The target is ferrous iron transport protein A from Bacillota.

Target sequence: MIGLNKLKIGEEGLVTEASKNNRRLKDLGLVKGARVKCVLKSPLGDPSAYDICGAVVAIRKEDASSVKVEVL

Starting nanobody, numbered sequentially along the chain: EVQLVESGGGQVETGGSLRLSCQASGSGLSLYYFAWFRQRPGKEREFVATISPSGSAATYGSSVKGRFTISRDNAKSTVYLQMNSLKPEDTAVYYCYAYRVESTSWGQGTQVTVSS

Modelled complex:
Amino acid sequence: MIGLNKLKIGEEGLVTEASKNNRRLKDLGLVKGARVKCVLKSPLGDPSAYDICGAVVAIRKEDASSVKVEVL
Amino acid sequence: EVQLVESGGGQVETGGSLRLSCQASGSGLSLYYFAWFRQRPGKEREFVATISPSGSAATYGSSVKGRFTISRDNAKSTVYLQMNSLKPEDTAVYYCYAYRVESTSWGQGTQVTVSS
Repeated sequence: MIGLNKLKIGEEGLVTEASKNNRRLKDLGLVKGARVKCVLKSPLGDPSAYDICGAVVAIRKEDASSVKVEVL
Repeated sequence: EVQLVESGGGQVETGGSLRLSCQASGSGLSLYYFAWFRQRPGKEREFVATISPSGSAATYGSSVKGRFTISRDNAKSTVYLQMNSLKPEDTAVYYCYAYRVESTSWGQGTQVTVSS
């Protein structure tokens, strides 16, 4: 189980723990059981973009680390 | 919010070149990173290239590095993808994507077909 920010480009994860501190991430679909894929890492290293149930959203490393995933 | 319109797609022979354009409109455009993604037939959407807000830094997908160049002209609010040494495997719909923290937009896509 790792932070979402540790997912490598092209890797898919299953959310095991939603963020406790960021309701906005839950509203984007980062809830337990959701599938997520890292699709882009910016050239400056932050933010990264994730495909969350078909919607691609750019998320800061700090925020992404609050979501835990199991690499699939 | 940012609106994106791609153009420049078309059909070209193997080894040929095309230049895609993405016209951006909206507020705060200089704060955005831009990217190109593509979706090959039967495949998931994949990262192609991305460029920093100033245009000073760019990164590329491994399959296109050395052949494709992303650039931007902030005065014209336009992002380009110069595609050289095209292969049949580059056949895809190419999408422009604008992003900053939790603010993103997609274009509608432009078709690129590379014939053998």

All structures and binding effects described here are computed predictions, with no laboratory measurement behind them.

The first mutant is A57S+S103P+T104Q. The binder's Ala57 rests on the target's Pro43, Ser103 has no steady partner, and Thr104 hydrogen bonds to the backbone of the target's Val56. It ranks far worse than the start, and no reliable complex emerges. Proline may distort CDR3, or glutamine may be too long for threonine's backbone bond, but the effects can't be separated.

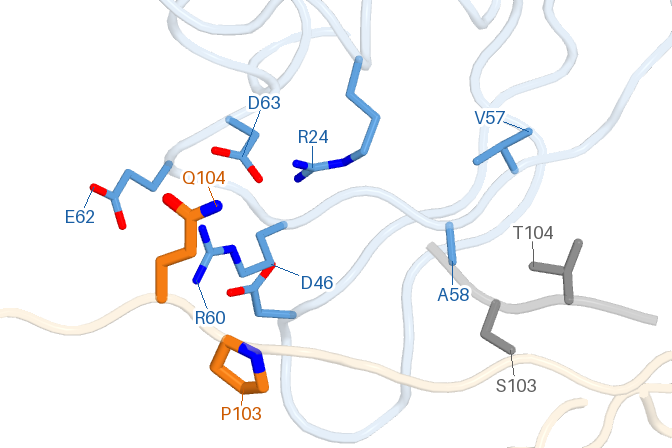
T104Q and S103P overlaid on the earlier pose near the target's Val57, Ala58 and Arg60, with old side chains gray, new ones orange and target residues blue. Here and below, any dashes link polar atoms that lie close in one sampled model; only those that persist from model to model count as bonds in the text.

Y33L+T50W+Y97G also begins from the starting design. Tyr33 in CDR1 lies against the target's loop at Ser42, Pro43, Leu44 and Pro47, Thr50 in CDR2 touches Pro43, and Tyr97 in CDR3 covers Leu40 and Val56. Predicted binding is far worse, with no trustworthy placement. Tryptophan could crowd the loop, while glycine probably leaves a hollow beside Leu40.

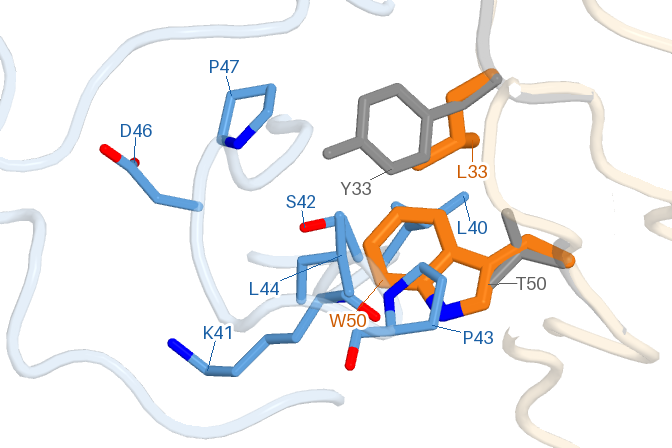
Y33L and Y97G's partner T50W, shown on the earlier pose beside the target's Ser42, Pro43 and Leu44.

Y33D+Y97I+V101N replaces the same two tyrosines, along with Val101, which sits against the target's Pro47 and Arg60. This one ranks far better and becomes the running best. Asp33 hydrogen bonds to the target's Ser42, Asn101 to the backbone of Arg60, and Ile97 has no steady contact. Elsewhere, the binder's Ala35 meets Leu40, while Tyr99 and Thr104 bond to the backbone at the target's Ser42 and Ala58. Smaller side chains may let the surfaces settle together, though no single change can take the credit.

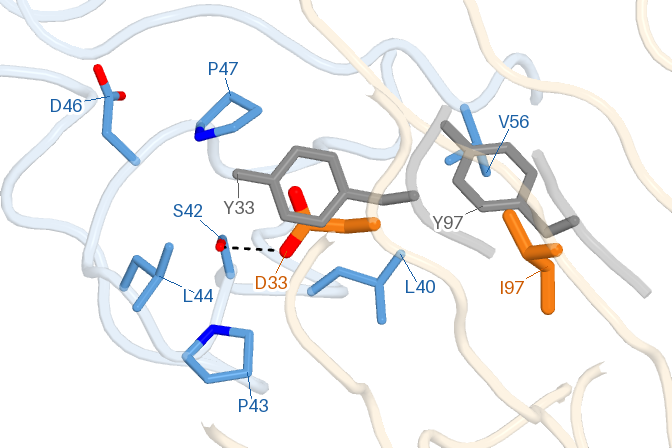
Y33D and Y97I with the target's Leu40, Ser42, Pro47 and Val56.

Next is E102Y alone. Glu102 in CDR3 forms a salt bridge with the target's Arg24 and pairs backbone to backbone with its Ala58, but also sits near the negatively charged Asp63. The mutant is predicted to bind better and is carried forward. Tyr102 keeps the backbone pairing, packs against the target's Arg24, Leu25, Leu28 and Asp63, and hydrogen bonds to Asn22 and Asp63. Covering the leucines and removing the charge repulsion apparently outweigh the lost salt bridge.

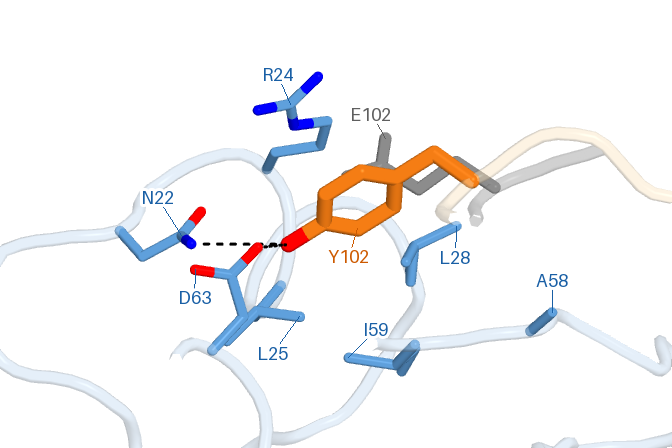
E102Y among the target's Asn22, Arg24, Leu25, Leu28 and Asp63.

In T50S+N101E+T104Y, the outgoing Thr50 touches the target's Leu40 and Pro43, while Asn101 and Thr104 bond to its backbone at Arg60 and Ala58. The result ranks far worse. Glu101 gains a salt bridge with Arg60 and Tyr104 leans on the target's Ala49 and Val56, but both backbone bonds disappear. Ser50 loses Leu40, and the framework's Phe37 and Trp106 lose Val39 and Val56. The new contacts seem poor payment for a looser overall fit.

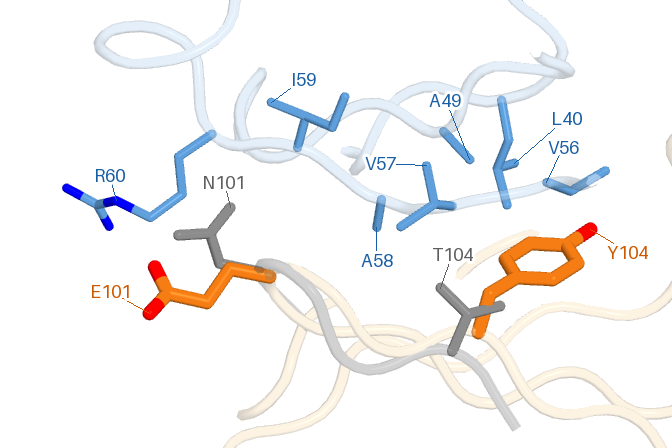
N101E and T104Y near the target's Ala49, Val56, Ala58 and Arg60.

D33W+S52E+I97L changes Asp33, bonded to the target's Ser42, Ser52, which touches Leu44, and Ile97, which has no steady partner. It ranks better and takes over as the running best. Trp33 packs against Ser42 and Pro47, Glu52 lies along Pro43 and Leu44 and bonds to the latter's backbone, and Leu97 just grazes Leu40. The binder's Phe47 picks up the target's Ile9, and Thr50 trades Leu40 for Ser42, while Ala35 loses Leu40 and Tyr99 its backbone bond. Fuller coverage of the target's loop plausibly explains the net gain.

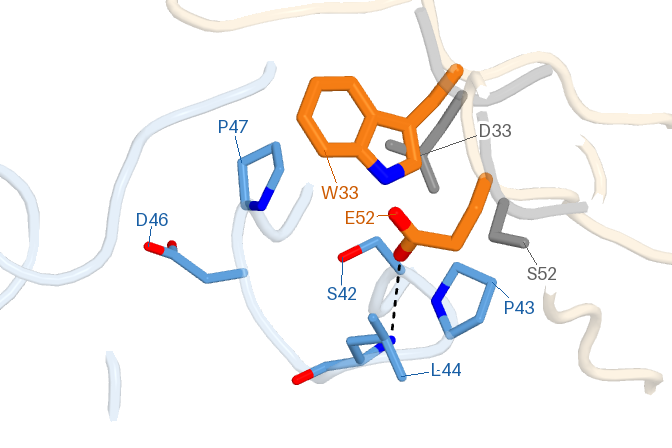
D33W and S52E around the target's Ser42, Pro43, Leu44 and Pro47.

L97E+Y99H+Y102R involves three CDR3 residues: Leu97 beside the target's Leu40, Tyr99 against its Leu40, Ser42, Pro47 and Ala58, and Tyr102 on the helical patch around Leu25. It is predicted to bind far worse, and no dependable complex forms. Likely problems include a charge next to Leu40 and an arginine facing the target's own Arg24.

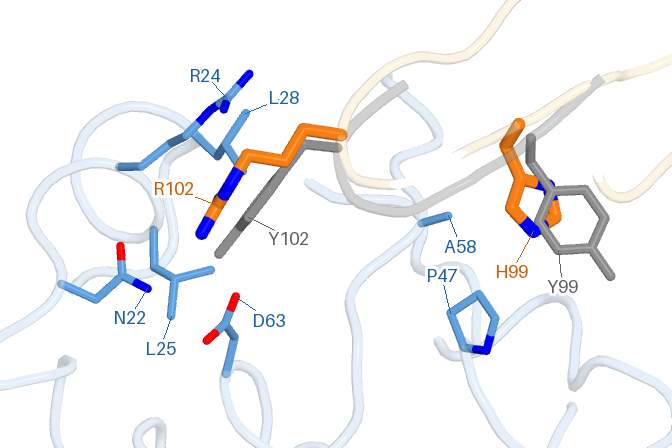
Y102R and Y99H overlaid on the earlier pose, with the target's Arg24, Leu25, Pro47 and Ala58.

With A57S+Y102D+T104N, the binder gives up Ala57, which brushes the target's Pro43 and Leu44, Tyr102 on the helical patch, and Thr104, now bonded to the Val56 backbone and resting on Val57. The ranking is far worse, and the binding mode is uncertain. Aspartate presumably can't cover the leucines as a ring does, and asparagine lacks threonine's methyl group for packing.

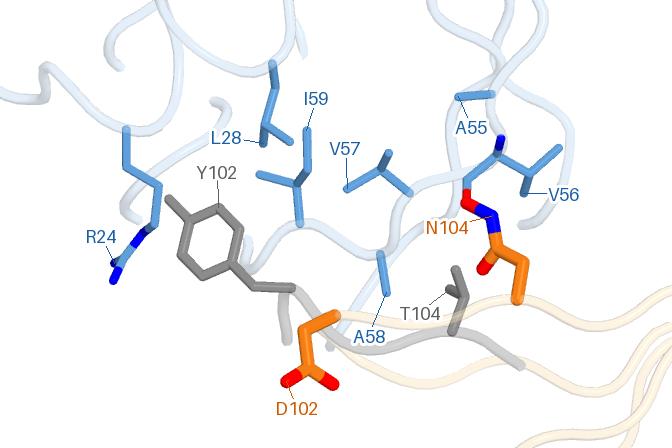
Y102D and T104N near the target's Arg24, Leu28, Val56 and Val57.

A35F+E52D+Y99T alters Ala35, in light contact with the target's Leu40, Glu52, bonded to the Leu44 backbone, and Tyr99, which spans Leu40 to Ala58. This mutant ranks far worse and has no convincing placement. Phenylalanine may not fit in alanine's space, aspartate may fall short of the loop, and threonine would fill little of the room tyrosine leaves.

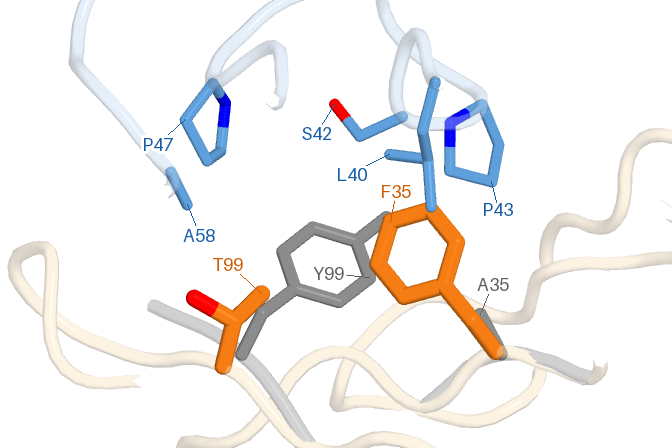
Y99T and A35F on the earlier pose, beside the target's Leu40, Ser42 and Pro47.

In A58V+R100K+N101H, the binder's Ala58 only skims the target's Pro43, Arg100 skims the target's Ala58, and Asn101 bonds to the Arg60 backbone. Predicted binding is about the same, so the running best stands. Val58 and Lys100 stay marginal. His101 keeps the backbone bond, reaches the target's Ile59 and adds a hydrogen bond to Asp63. Contacts with Ser42 and Pro43 are reshuffled, with Trp33, Thr50 and Glu52 giving ground and Ala57 and Tyr99 gaining, so the effects may simply cancel.

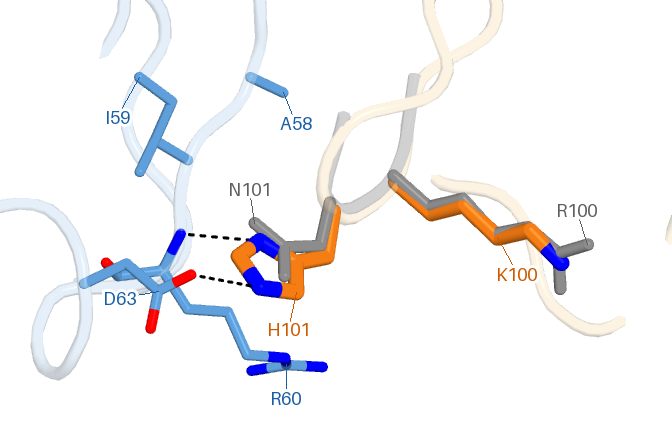
N101H and R100K with the target's Ala58, Ile59, Arg60 and Asp63.

T50G+Y99N+Y102F replaces Thr50, against the target's Ser42 and Pro43, Tyr99, against Leu40 and Pro47, and Tyr102, bonded to Asn22 and Asp63. It comes out ranking far worse, without a credible complex. Phenylalanine keeps the ring but lacks the hydroxyl for those bonds. Since the other changes both remove packing surface, this doesn't tell us how much the hydroxyl is worth.

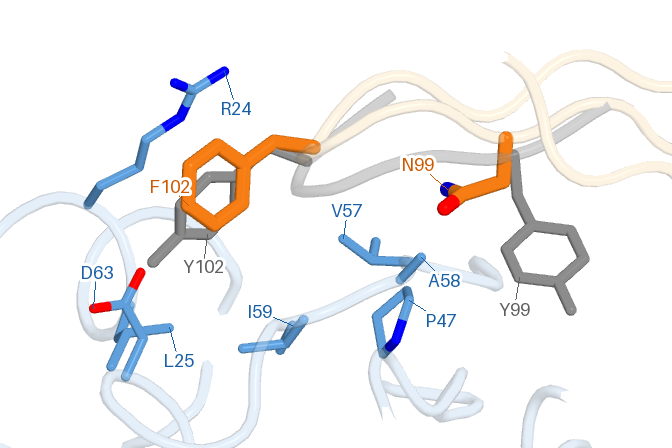
Y102F and Y99N overlaid on the earlier pose near the target's Leu25, Pro47 and Asp63.

A57P+R100Q+Y102D combines two lightly engaged positions, Ala57 by the target's Pro43 and Arg100 by its Ala58, with Tyr102 on the helical patch. The prediction is for far worse binding, and the nanobody finds no settled position. Losing the tyrosine is the obvious suspect, although proline could also strain CDR2.

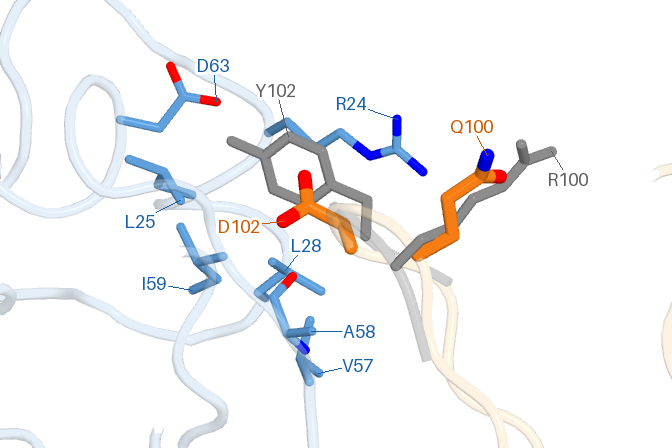
Y102D and R100Q on the earlier pose, with the target's Arg24, Leu25, Ala58 and Asp63.

For T50S+E52L+Y102R, the old residues are Thr50 and Glu52, on the target's loop from Ser42 to Leu44, and Tyr102, against Arg24 and the leucines. The mutant ranks far worse, with an unreliable structure. A leucine side chain can't hydrogen bond to the loop, and any attraction between arginine and the target's Asp63 may be offset by nearby Arg24.

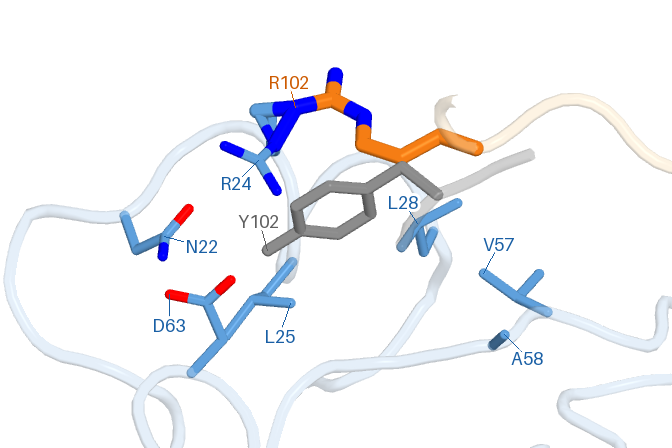
Y102R near the target's Asn22, Arg24, Leu25 and Asp63.

T50S+N101S+T104K changes Thr50, touching the target's Ser42 and Pro43, plus Asn101 and Thr104, which hold its backbone at Arg60 and Val56. It is predicted to bind far worse and yields no dependable arrangement. Tyr102 is still present, so it evidently can't hold the complex alone. Serine may be too short, and lysine too long, to keep the bonds on either side of it.

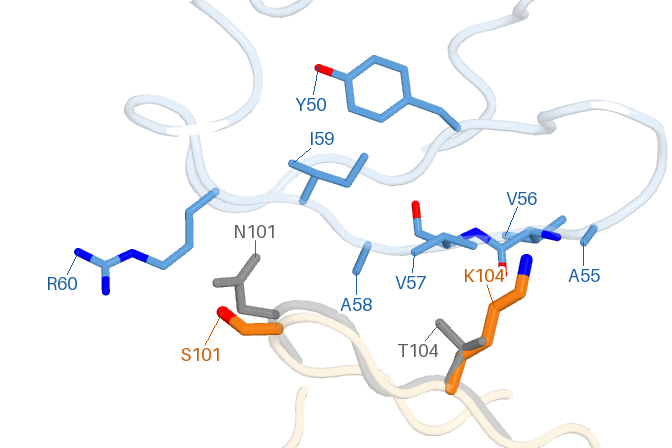
N101S and T104K overlaid on the earlier pose along the target's Val56, Val57 and Arg60.

A57D+Y99H+R100A swaps Ala57 and Arg100, which brush the target's Pro43 and Ala58 respectively, and Tyr99, packed between Leu40 and Pro47. It ranks far worse, and the nanobody docks differently. His99 touches the target's Leu40, Lys41, Ser42, Ala49 and Ala58, bonding to Ser42 and the Pro47 backbone. Asp57 has no steady partner, and Ala100 grazes the loop. These contacts don't explain the drop, but they belong to a different binding mode.

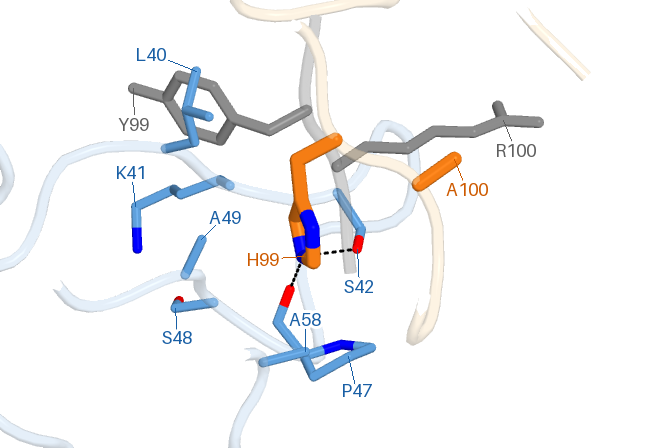
Y99H and R100A, with the old binder laid onto the new pose, near the target's Leu40, Ser42 and Pro47.

In W33E+N101V+Y102D, Trp33 starts against the target's Ser42 and Pro47, Asn101 bonded to the Arg60 backbone, and Tyr102 on the helical patch. Binding is predicted to be far worse. Glu33 bonds to Ser42, Val101 packs against Pro47 and Arg60 without the backbone bond, and Asp102 makes a salt bridge with Arg24 but leaves the leucines. Glu52 also loses its bond to the loop. As with Glu102, pairing with Arg24 looks like a weak substitute for the ring.

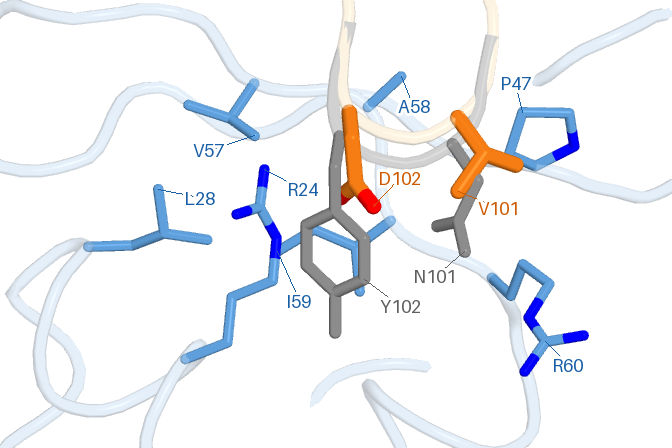
Y102D and N101V near the target's Arg24, Leu28, Pro47 and Arg60.

Y99L+R100Q+Y102R replaces Tyr99, against the target's Leu40 and Pro47, Arg100, barely at its Ala58, and Tyr102, against Leu25 and Leu28. This combination ranks far worse, with no clear docking position. Leucine keeps position 99 hydrophobic, but both rings are gone, probably taking much of CDR3's packing with them.

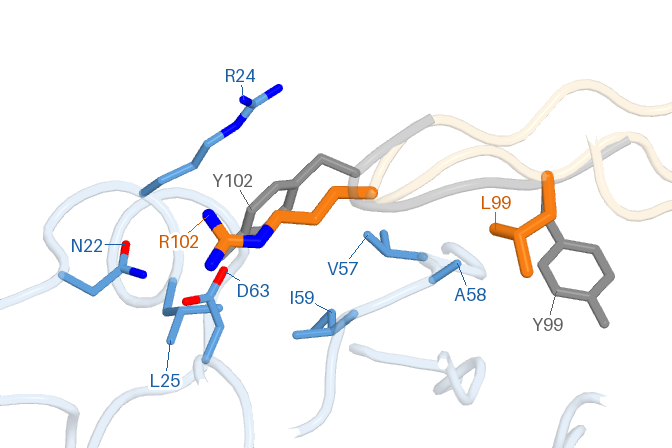
Y102R and Y99L on the earlier pose, with the target's Arg24, Leu25, Ala58 and Asp63.

L97A trims a residue that makes only glancing contact with the target's Leu40. It is predicted to bind far worse. The nanobody shifts, leaving Ala97 just within reach of Val56. The framework's Phe37 slides from the target's Val39 and Leu40 to Asp51, Glu44 loses its salt bridge with Lys37, and Trp33 meets Leu40 and Ala49. Leu97 therefore seems to act as a spacer that supports its neighbors, a role its direct contacts wouldn't reveal.

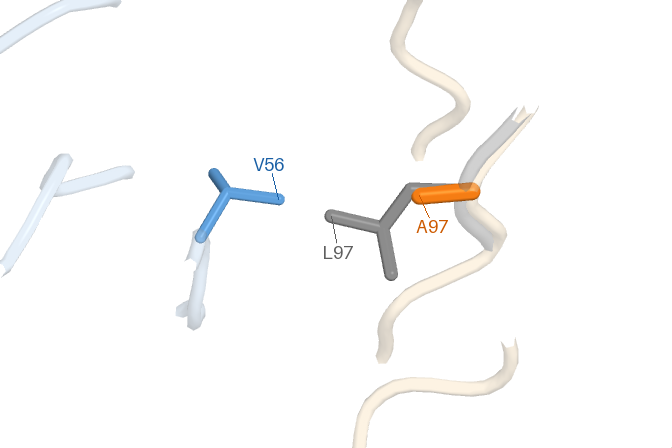
L97A beside the target's Val56, with the old binder laid onto the new pose.

Y102S changes only the tyrosine that covers the target's Leu25 and Leu28 and bonds to Asn22 and Asp63. The mutant ranks far worse, and no reliable complex remains. Serine has a hydroxyl but neither the ring nor the reach. Losing this side chain is enough by itself, so it could account for the other drops involving position 102.

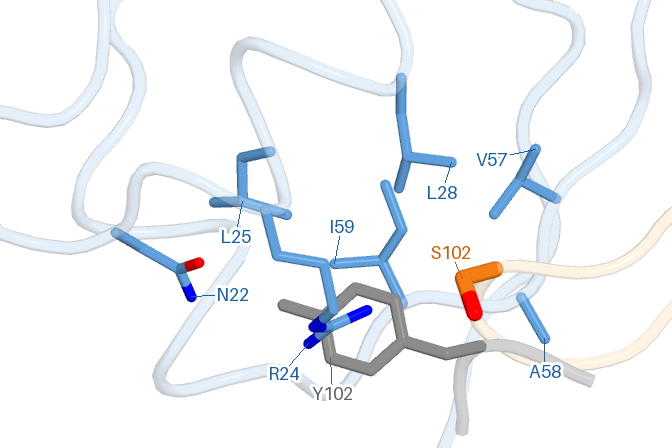
Y102S near the target's Asn22, Arg24, Leu25 and Leu28.

The overall best is the design reached with D33W+S52E+I97L. Relative to the start it carries Y33W+S52E+Y97L+V101N+E102Y, ranks far better, and has a confidently predicted interface.

Its sequence: EVQLVESGGGQVETGGSLRLSCQASGSGLSLYWFAWFRQRPGKEREFVATIEPSGSAATYGSSVKGRFTISRDNAKSTVYLQMNSLKPEDTAVYYCLAYRNYSTSWGQGTQVTVSS

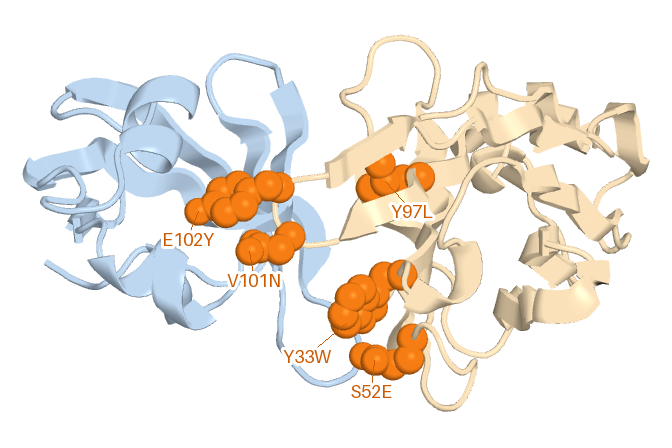
The whole final complex, with the target pale blue, the binder pale orange and side chains that differ from the start as orange spheres.

The predictions favor a binder that grips the target's helical patch, the strand through Ala58 and the loop around Pro43 together. The clearest preference is tyrosine at binder position 102, with its ring on Leu25 and Leu28 and hydrogen bonds to Asn22 and Asp63. Position 97 favors a medium hydrophobic side chain such as leucine, despite its slight contact. Shrinking these two to serine and alanine, respectively, is costly in each case.

The remaining preferences come from combined changes and are less certain. Position 101 suits asparagine or histidine, which can bond to the Arg60 backbone. Tyr99, Thr104 and Thr50 are worth keeping, since every mutant replacing one ranks far worse. Trp33 and Glu52 supply packing and a backbone bond at the target's loop, although Asp33 also appears in an improved design. In the framework, Phe37, Phe47 and Trp106 cover the target's Val39, Leu40, Ile9 and Val56, and Glu44 pairs with Lys37, though none is changed directly. Above all, the predictions argue against giving up ring packing or backbone hydrogen bonds for a salt bridge with the target's Arg24 or Arg60.